Our target was a protein from an unclassified Bacteroidota bacterium, annotated as a nuclear pore complex subunit, and we may be looking at just one domain of it.

The target sequence: MDVLNLKGTDDTPTIVLNAEEKVFNISGRSLPEDAASFYNPVLTWLDDFATTQSGVAMKFEVKLEYFNTASSKLLLDIFSKLESINSNNGNSVNLEWYYEDDDEDMMEAGEEYSELVELNFTLKQY

The starting binder, a helical miniprotein of 65 residues: SRAEELFREIAANRERLEEIFPILFRLAREYLERWEEEGIEDPEERADAVDVFRRVRAAARRRLQ

The two are predicted to dock like this:
Amino acid sequence: MDVLNLKGTDDTPTIVLNAEEKVFNISGRSLPEDAASFYNPVLTWLDDFATTQSGVAMKFEVKLEYFNTASSKLLLDIFSKLESINSNNGNSVNLEWYYEDDDEDMMEAGEEYSELVELNFTLKQY
Amino acid sequence: SRAEELFREIAANRERLEEIFPILFRLAREYLERWEEEGIEDPEERADAVDVFRRVRAAARRRLQ
Repeated sequence: MDVLNLKGTDDTPTIVLNAEEKVFNISGRSLPEDAASFYNPVLTWLDDFATTQSGVAMKFEVKLEYFNTASSKLLLDIFSKLESINSNNGNSVNLEWYYEDDDEDMMEAGEEYSELVELNFTLKQY
Repeated sequence: SRAEELFREIAANRERLEEIFPILFRLAREYLERWEEEGIEDPEERADAVDVFRRVRAAARRRLQ
């Protein structure tokens, strides 16, 4: 599989998706002007992963300082793709949701996502 | 339609759902407001809204059980 490697900006996260090295990470700030266009390569990459990979124990890391409402839907779409990966081809997904010690909103968001999707969430304070 | 029934159920429980999901109900609220103001006619956008509403309803039902 090709590597997806997007360098973050002040308003868009860094994204690294590398099946060979087993790196799956979204980090930074998510305020894209067009969330669907920004995240479409990620959704496409995950669709390709689901059809080409098997027996992978995926640790998917989300470390966002902030995300807007449009991004919240695309994150849900990403997690929906991960639900499918977790259920098929002997793959498994553990989603690691990072939040800063004093960021109660980000902690609550992680808890809420964990209730909306059928994935193992590990909430990690930093 | 079934989608309209789901929209009405979410609307009727808006305050309770916001108490349960103070952060992510924001997304559901935006879809609900668009539906209430003009409807959601685009099939893809409508499917997205229905998906969010179904997930929120299922999670809320689990909390109340």

The site lay mainly on two helical stretches of the target. One carried Thr69, Ser72, Lys73, Leu76, Asp77, Ser80 and Glu83. The other was strongly acidic, with Asp105, Glu108, Glu112 and Glu115 set among Ala109, Tyr113 and Leu116. All the structures and binding outcomes here were computed, and none was measured. Mutations were always in the binder, and each mutant was built on the running best and compared with it.

We begin with Arg62Ile, in the binder's third helix, where the arginine hydrogen-bonded to the backbone of target Glu115. The mutation was predicted to destabilize the complex severely. Isoleucine made no lasting contact with the target. Its side chain cannot donate a hydrogen bond, and a positive charge probably suited this acidic surface as well.

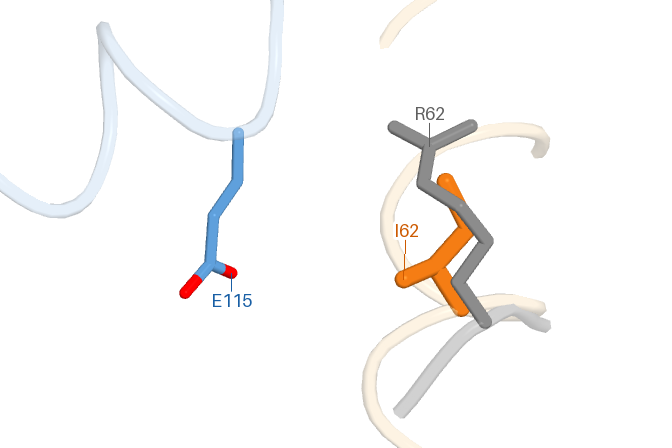
Arg62Ile beside Glu115, with the old side chain in gray, the new one in orange and the target's residues in blue. Only one of the repeated predictions is pictured each time, with dashes for its possible hydrogen bonds; only those that persist from model to model count as bonds in the text.

Asp51Trp, in the same helix, replaced an aspartate that sat near the like charge of target Asp77. It was expected to reduce affinity sharply. The tryptophan lay against target Lys73, Leu76, Asp77 and Ser80, but binder Ala59 came away from Glu115. Perhaps the large ring shifted the helix, at a cost that outweighed any relief from repulsion.

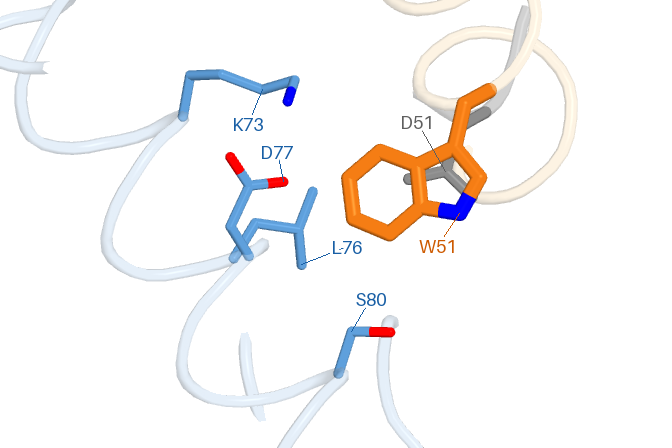
Asp51Trp with target Lys73, Leu76, Asp77 and Ser80.

Leu24His/Arg26Asp changed the second helix. Leu24 had rested on target Glu112, Tyr113 and Leu116, with a backbone hydrogen bond to Glu112, while Arg26 had leaned on Thr69. The pair was predicted to be highly damaging. Histidine kept the leucine's partners, reached Ala109 and added a hydrogen bond to Glu112, but the aspartate only grazed Thr69, and binder Phe21, Pro22 and Glu30 lost contacts. Either mutation could have been responsible.

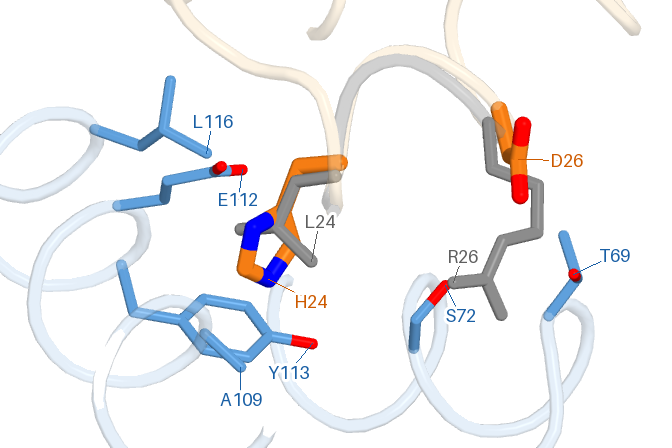
Leu24His/Arg26Asp with target Thr69, Ser72, Ala109, Glu112, Tyr113 and Leu116.

Leu24Gly removed that same leucine side chain from target Glu112, Tyr113 and Leu116. This was predicted to be tolerated, with little change either way. The backbone hydrogen bond to Glu112 survived, and the binder's neighbouring residues rearranged: Ile23 left Asp105 and Glu108 for Tyr113, Pro22 moved from Glu108 to Glu112, and Leu27 reached Ser72. They may have made up for the missing side chain. The running best stayed as it was.

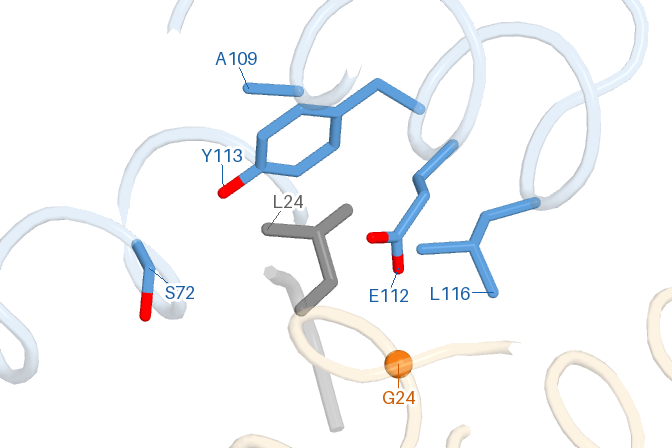
Leu24Gly with target Ser72, Ala109, Glu112, Tyr113 and Leu116.

Arg57Leu altered a third-helix residue that had no stable contact with the target. It was predicted to stabilize the complex, and the mutant became the running best. The leucine made no stable contact either, so the interface offered no explanation. An effect on the binder's own fold was one possibility.

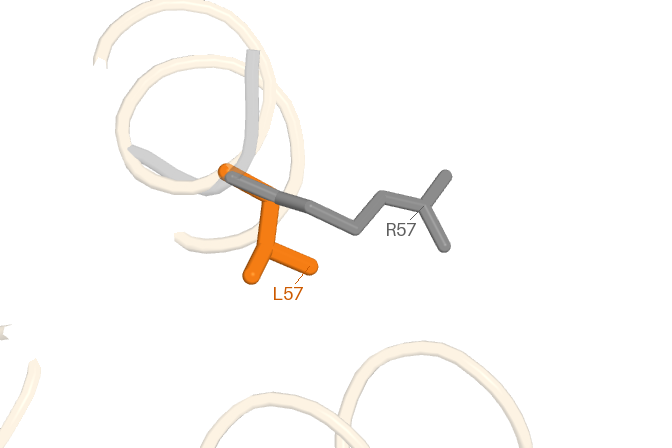
Arg57Leu, with no target residue near enough to draw.

Next came Ile23His/Arg63Glu. Ile23, at the start of the second helix, had nestled against target Asp105, Glu108, Ala109 and Glu112, with its backbone bonded to Glu112, and Arg63 had formed a salt bridge with Glu115. Affinity was expected to fall steeply. Histidine hydrogen-bonded to Asp105 and Glu112 but gave up Ala109, while the new glutamate faced the like charge of Glu115. Turning attraction into repulsion was a plausible cost, though the two mutations could not be separated.

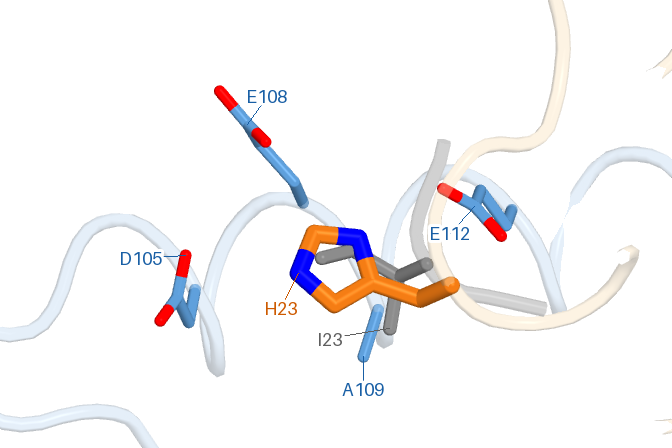
Ile23His with target Asp105, Glu108, Ala109 and Glu112.

Phe25Ala trimmed a second-helix ring that only brushed target Glu112. The complex was predicted to be greatly destabilized. Alanine had no persistent target contact, and binder Pro22 lost Glu108. So little direct contact was at stake that the ring may have mattered chiefly as support for the binder's own structure.

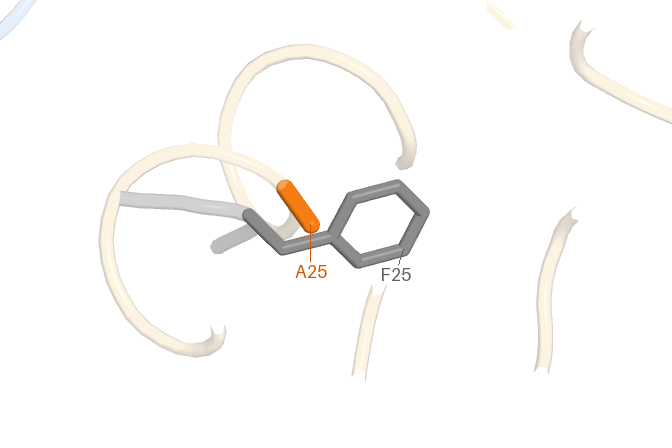
Phe25Ala, with no target residue close enough to show.

Phe21Trp enlarged a residue in the loop before the second helix, where phenylalanine lay across target Glu112, Glu115 and Leu116. It was predicted to be very damaging. Tryptophan stayed on Glu112 and hydrogen-bonded to Glu115, but no longer reached Leu116. An exposed hydrogen bond, competing with water, was probably poor payment for that hydrophobic contact.

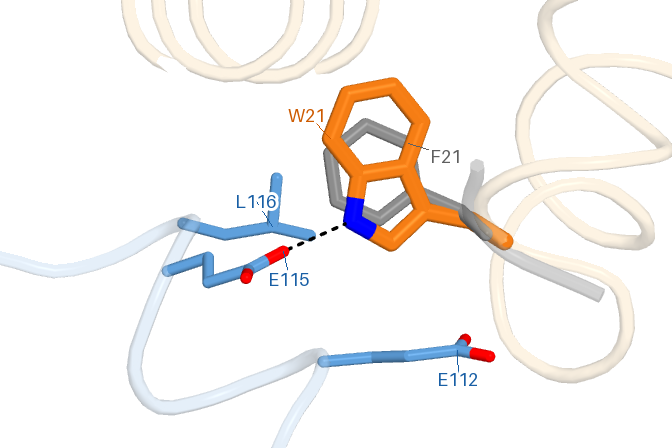
Phe21Trp with target Glu112, Glu115 and Leu116.

Phe21Asn/Leu27Trp changed the same phenylalanine along with Leu27, which sat against target Thr69 and Lys73. Together they were expected to reduce affinity drastically. The mutant could not be placed reliably on the target, so its contacts were unknown. Losing the ring, crowding position 27, or both might have been the cause.

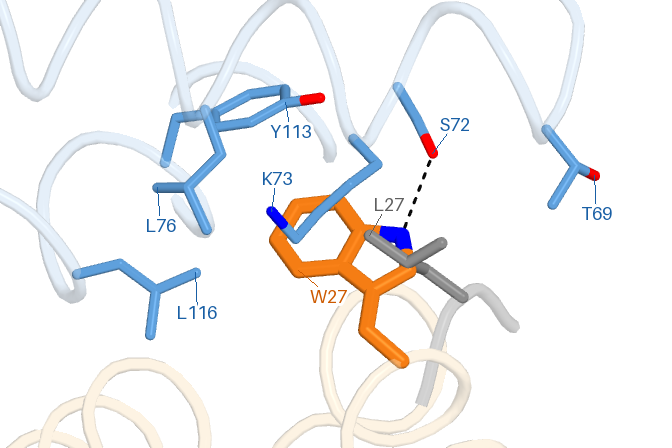
Leu27Trp with target Thr69, Ser72, Lys73, Leu76, Tyr113 and Leu116.

Ile23Asn put a small amide in place of the isoleucine that spanned target Asp105, Glu108, Ala109 and Glu112. This was predicted to destabilize the complex markedly. Asparagine added a hydrogen bond to Glu112 but let go of the others, and binder Pro22, Leu27 and Asp51 also lost contacts. Like histidine, it missed Ala109, suggesting that this spot preferred a nonpolar side chain despite the surrounding acids.

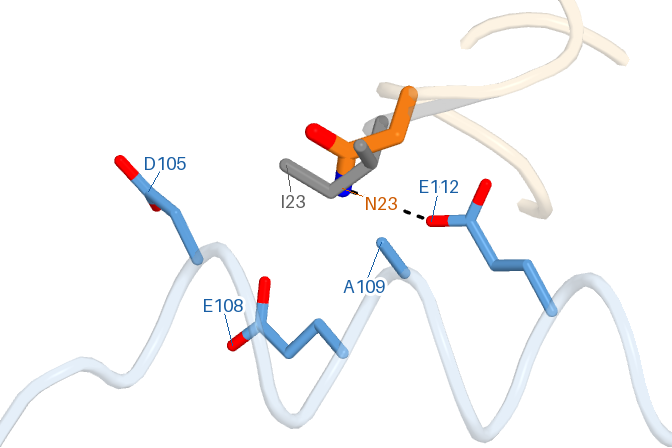
Ile23Asn with target Asp105, Glu108, Ala109 and Glu112.

With Leu24Tyr we return to the leucine on target Glu112, Tyr113 and Leu116. The prediction was that it would be severely damaging. Tyrosine kept those partners and the backbone bond and extended to Leu76, while binder Pro22 lost Glu108. Since glycine had been tolerated, the likely trouble was too much bulk for the space.

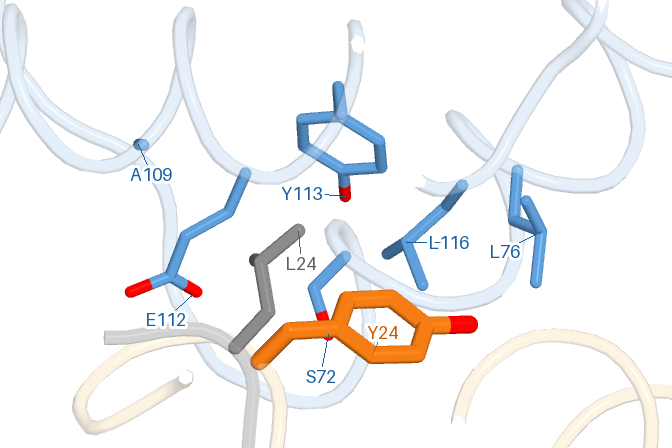
Leu24Tyr with target Ser72, Leu76, Ala109, Glu112, Tyr113 and Leu116.

Ile20Leu, in the first helix, changed a residue that just skimmed target Glu108 and Glu112. It was expected to enhance affinity and was carried forward alongside Arg57Leu. Leucine touched the target just as lightly, and a salt bridge between binder Asp51 and target Lys73 disappeared, so the contacts did not explain the gain. Leucine generally suits helices better than isoleucine, which may have helped.

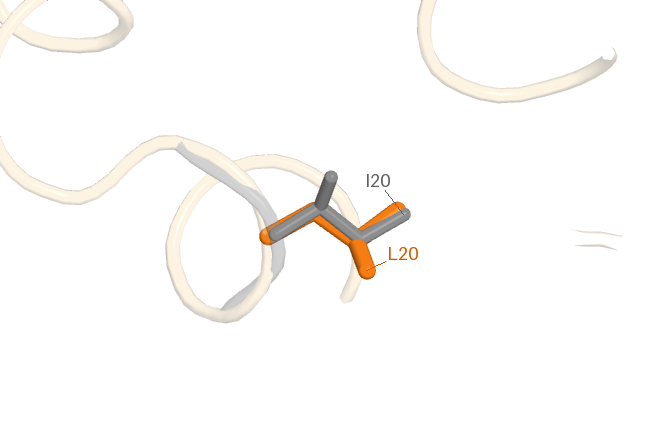
Ile20Leu, with no target residue within drawing range.

Leu27Glu introduced a charge where leucine had met target Thr69 and Lys73. A large reduction in affinity was expected. The glutamate stayed against Lys73 and hydrogen-bonded to its backbone, but formed no salt bridge and lost Thr69. Binder Pro22 also left Glu108, and Arg55 stopped leaning on Leu116. This position seemingly needed to cover the lysine's hydrocarbon stem more than to answer its charge.

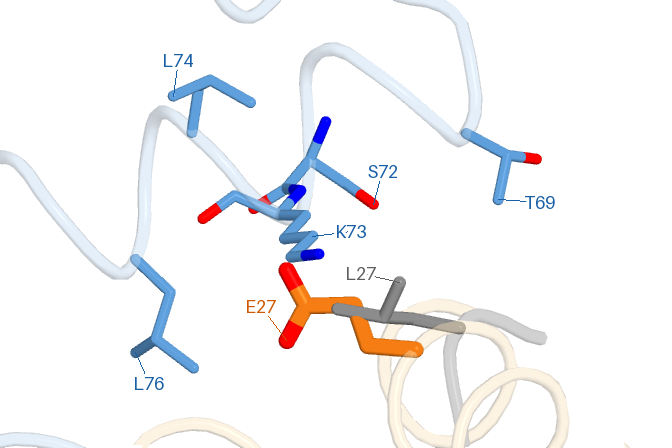
Leu27Glu with target Thr69, Ser72, Lys73, Leu74 and Leu76.

Phe21Trp/Asp48Ala combined changes to the loop phenylalanine, on target Glu112, Glu115 and Leu116, and to a third-helix aspartate that was salt-bridged to Lys73 and close to Asp77. The combination was predicted to destabilize the complex strongly. Tryptophan again lost Leu116, and alanine scarcely reached Lys73. Because Phe21Trp alone had fared so poorly, the cost of losing the salt bridge remained unclear.

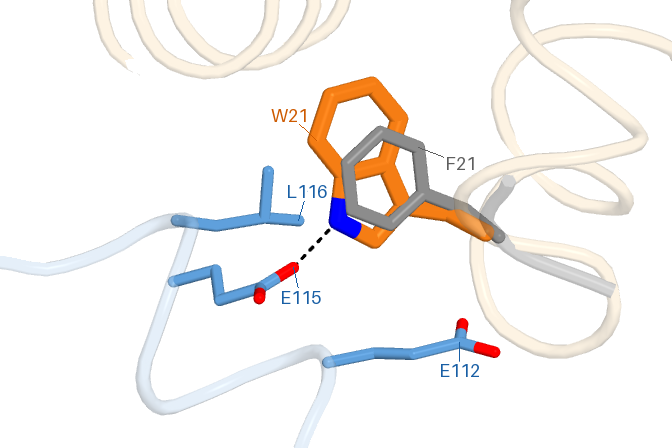
Phe21Trp with target Glu112, Glu115 and Leu116.

Ala59Ser added a hydroxyl to a third-helix alanine lying against target Glu115. It was predicted to be highly damaging. Serine kept that contact and hydrogen-bonded to the Glu115 backbone, but binder Phe21 lost its contact with Glu115, and Arg55 its packing against Leu116. The polar group may have disturbed a close fit, and serine is also a poorer helix former.

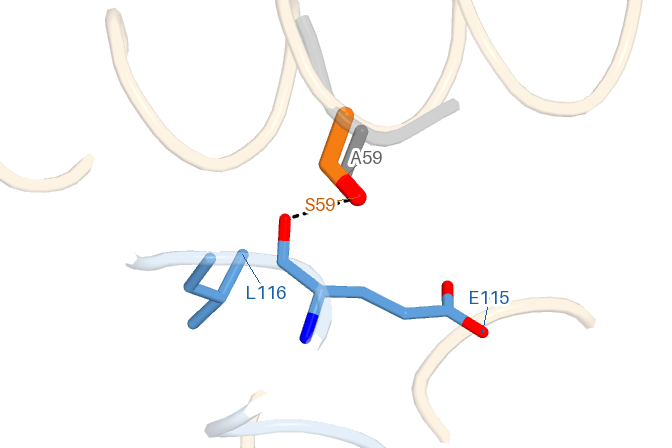
Ala59Ser with target Glu115 and Leu116.

Leu20Phe revisited the first-helix position at the fringe of target Glu108 and Glu112. It was expected to leave affinity about the same, and leucine was retained. The ring made equally faint contact, while binder Leu27 lost Thr69. There seemed to be room for bulk here, but nothing to gain from it.

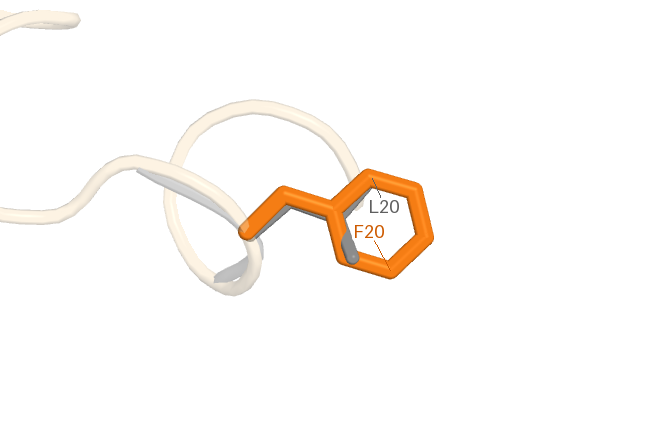
Leu20Phe, with no target residue near enough to appear.

In Tyr31Phe/Val56Leu, the second-helix tyrosine had been just within reach of target Lys73, and the third-helix valine just within reach of Leu116. The pair was predicted to be advantageous, and both mutations joined the running best. Phe31 made no sustained target contact, whereas Leu56 settled against Leu116, which binder Leu24 now left. The salt bridge from Asp51 to Lys73 also returned. The longer leucine may have covered the hydrophobic patch better, but neither mutation was tested alone.

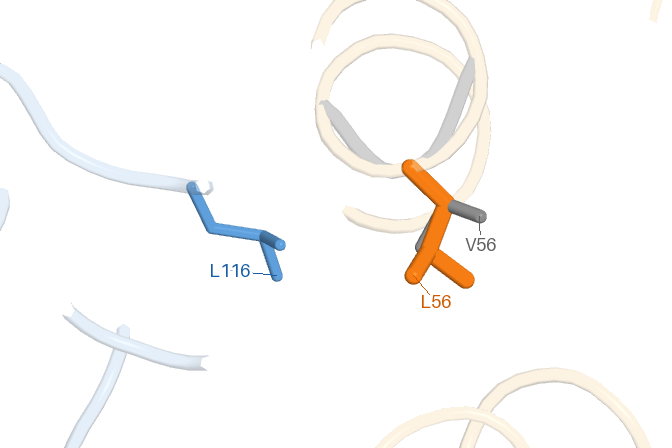
Val56Leu with target Leu116.

Asp48Trp replaced the aspartate that paired with target Lys73 and lay near Asp77. The complex was predicted to be substantially destabilized. Tryptophan rested on Lys73 and Leu76 and hydrogen-bonded to Asp77, but the salt bridge was gone, binder Leu27 and Glu30 left Thr69, and Ile23 left Asp105. As at position 51, a large ring appeared to gain local contacts at the expense of the wider fit.

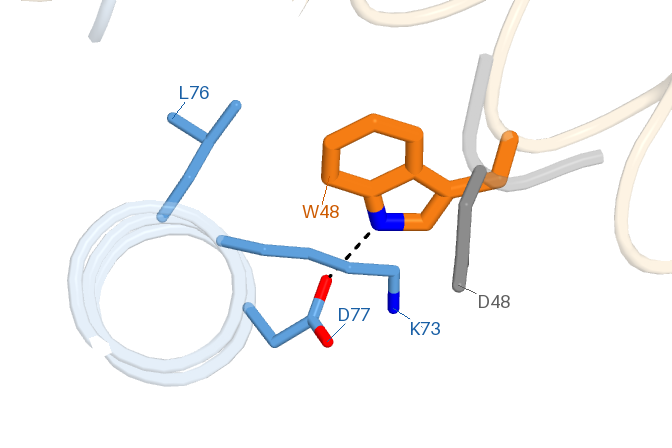
Asp48Trp with target Lys73, Leu76 and Asp77.

Pro22Arg placed a positive charge in the loop, where proline had touched target Glu108. It was expected to reduce affinity greatly. No dependable binding pose emerged, however attractive an arginine might look beside these acids. Proline's rigidity may have been holding the loop and the start of the second helix in shape.

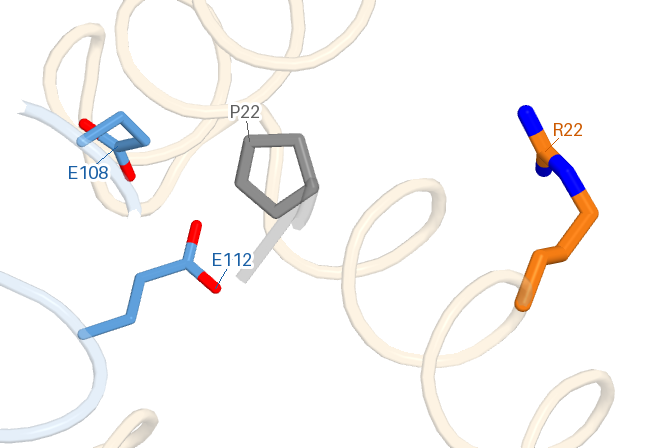
Pro22Arg laid onto the earlier design's pose, with target Glu108 and Glu112.

The overall best design therefore carried Ile20Leu/Tyr31Phe/Val56Leu/Arg57Leu. It was predicted to stabilize the complex far beyond the starting design, and its interface was modelled with confidence.

Its sequence: SRAEELFREIAANRERLEELFPILFRLAREFLERWEEEGIEDPEERADAVDVFRRLLAAARRRLQ

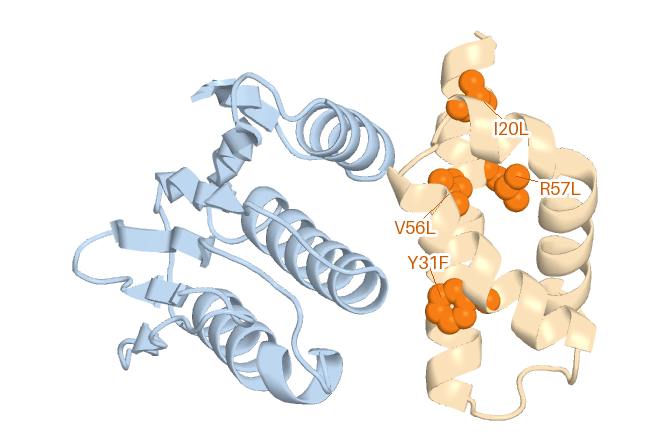
The final complex, with the target in pale blue, the binder in pale orange and the side chains that differ from the start as orange spheres.

So what did this target want from a binder? The predictions favored nonpolar side chains of the proper size, even on a highly charged surface: phenylalanine at binder position 21 reaching target Leu116, isoleucine at 23 over Ala109, leucine at 27 against Thr69 and Lys73, and alanine at 59 beside Glu115. Leucine at 56 on Leu116 was favored too, though only tested together with Phe31. The backbones of binder residues 23 and 24 bonded to target Glu112, and position 24 accepted leucine or glycine. Pro22 and Phe25 seemed to support this arrangement, and leucines at 20 and 57 helped with little or no target contact.

Around that core, the predictions favored keeping binder Arg62 at the backbone of target Glu115 and, less certainly, Arg63 at its side chain and Asp48 and Asp51 at Lys73. Binder Arg55, which reached Leu76, Ser80, Glu83 and Leu116, and Val52, on Lys73, were also part of the interface but were never varied. The changes to avoid were larger rings at 21, 24, 48 and 51, polar replacements at 23, 27 and 59, and the loss of Pro22 or Phe25. New hydrogen bonds and extra contacts repeatedly failed to improve predicted affinity when they disturbed the existing fit.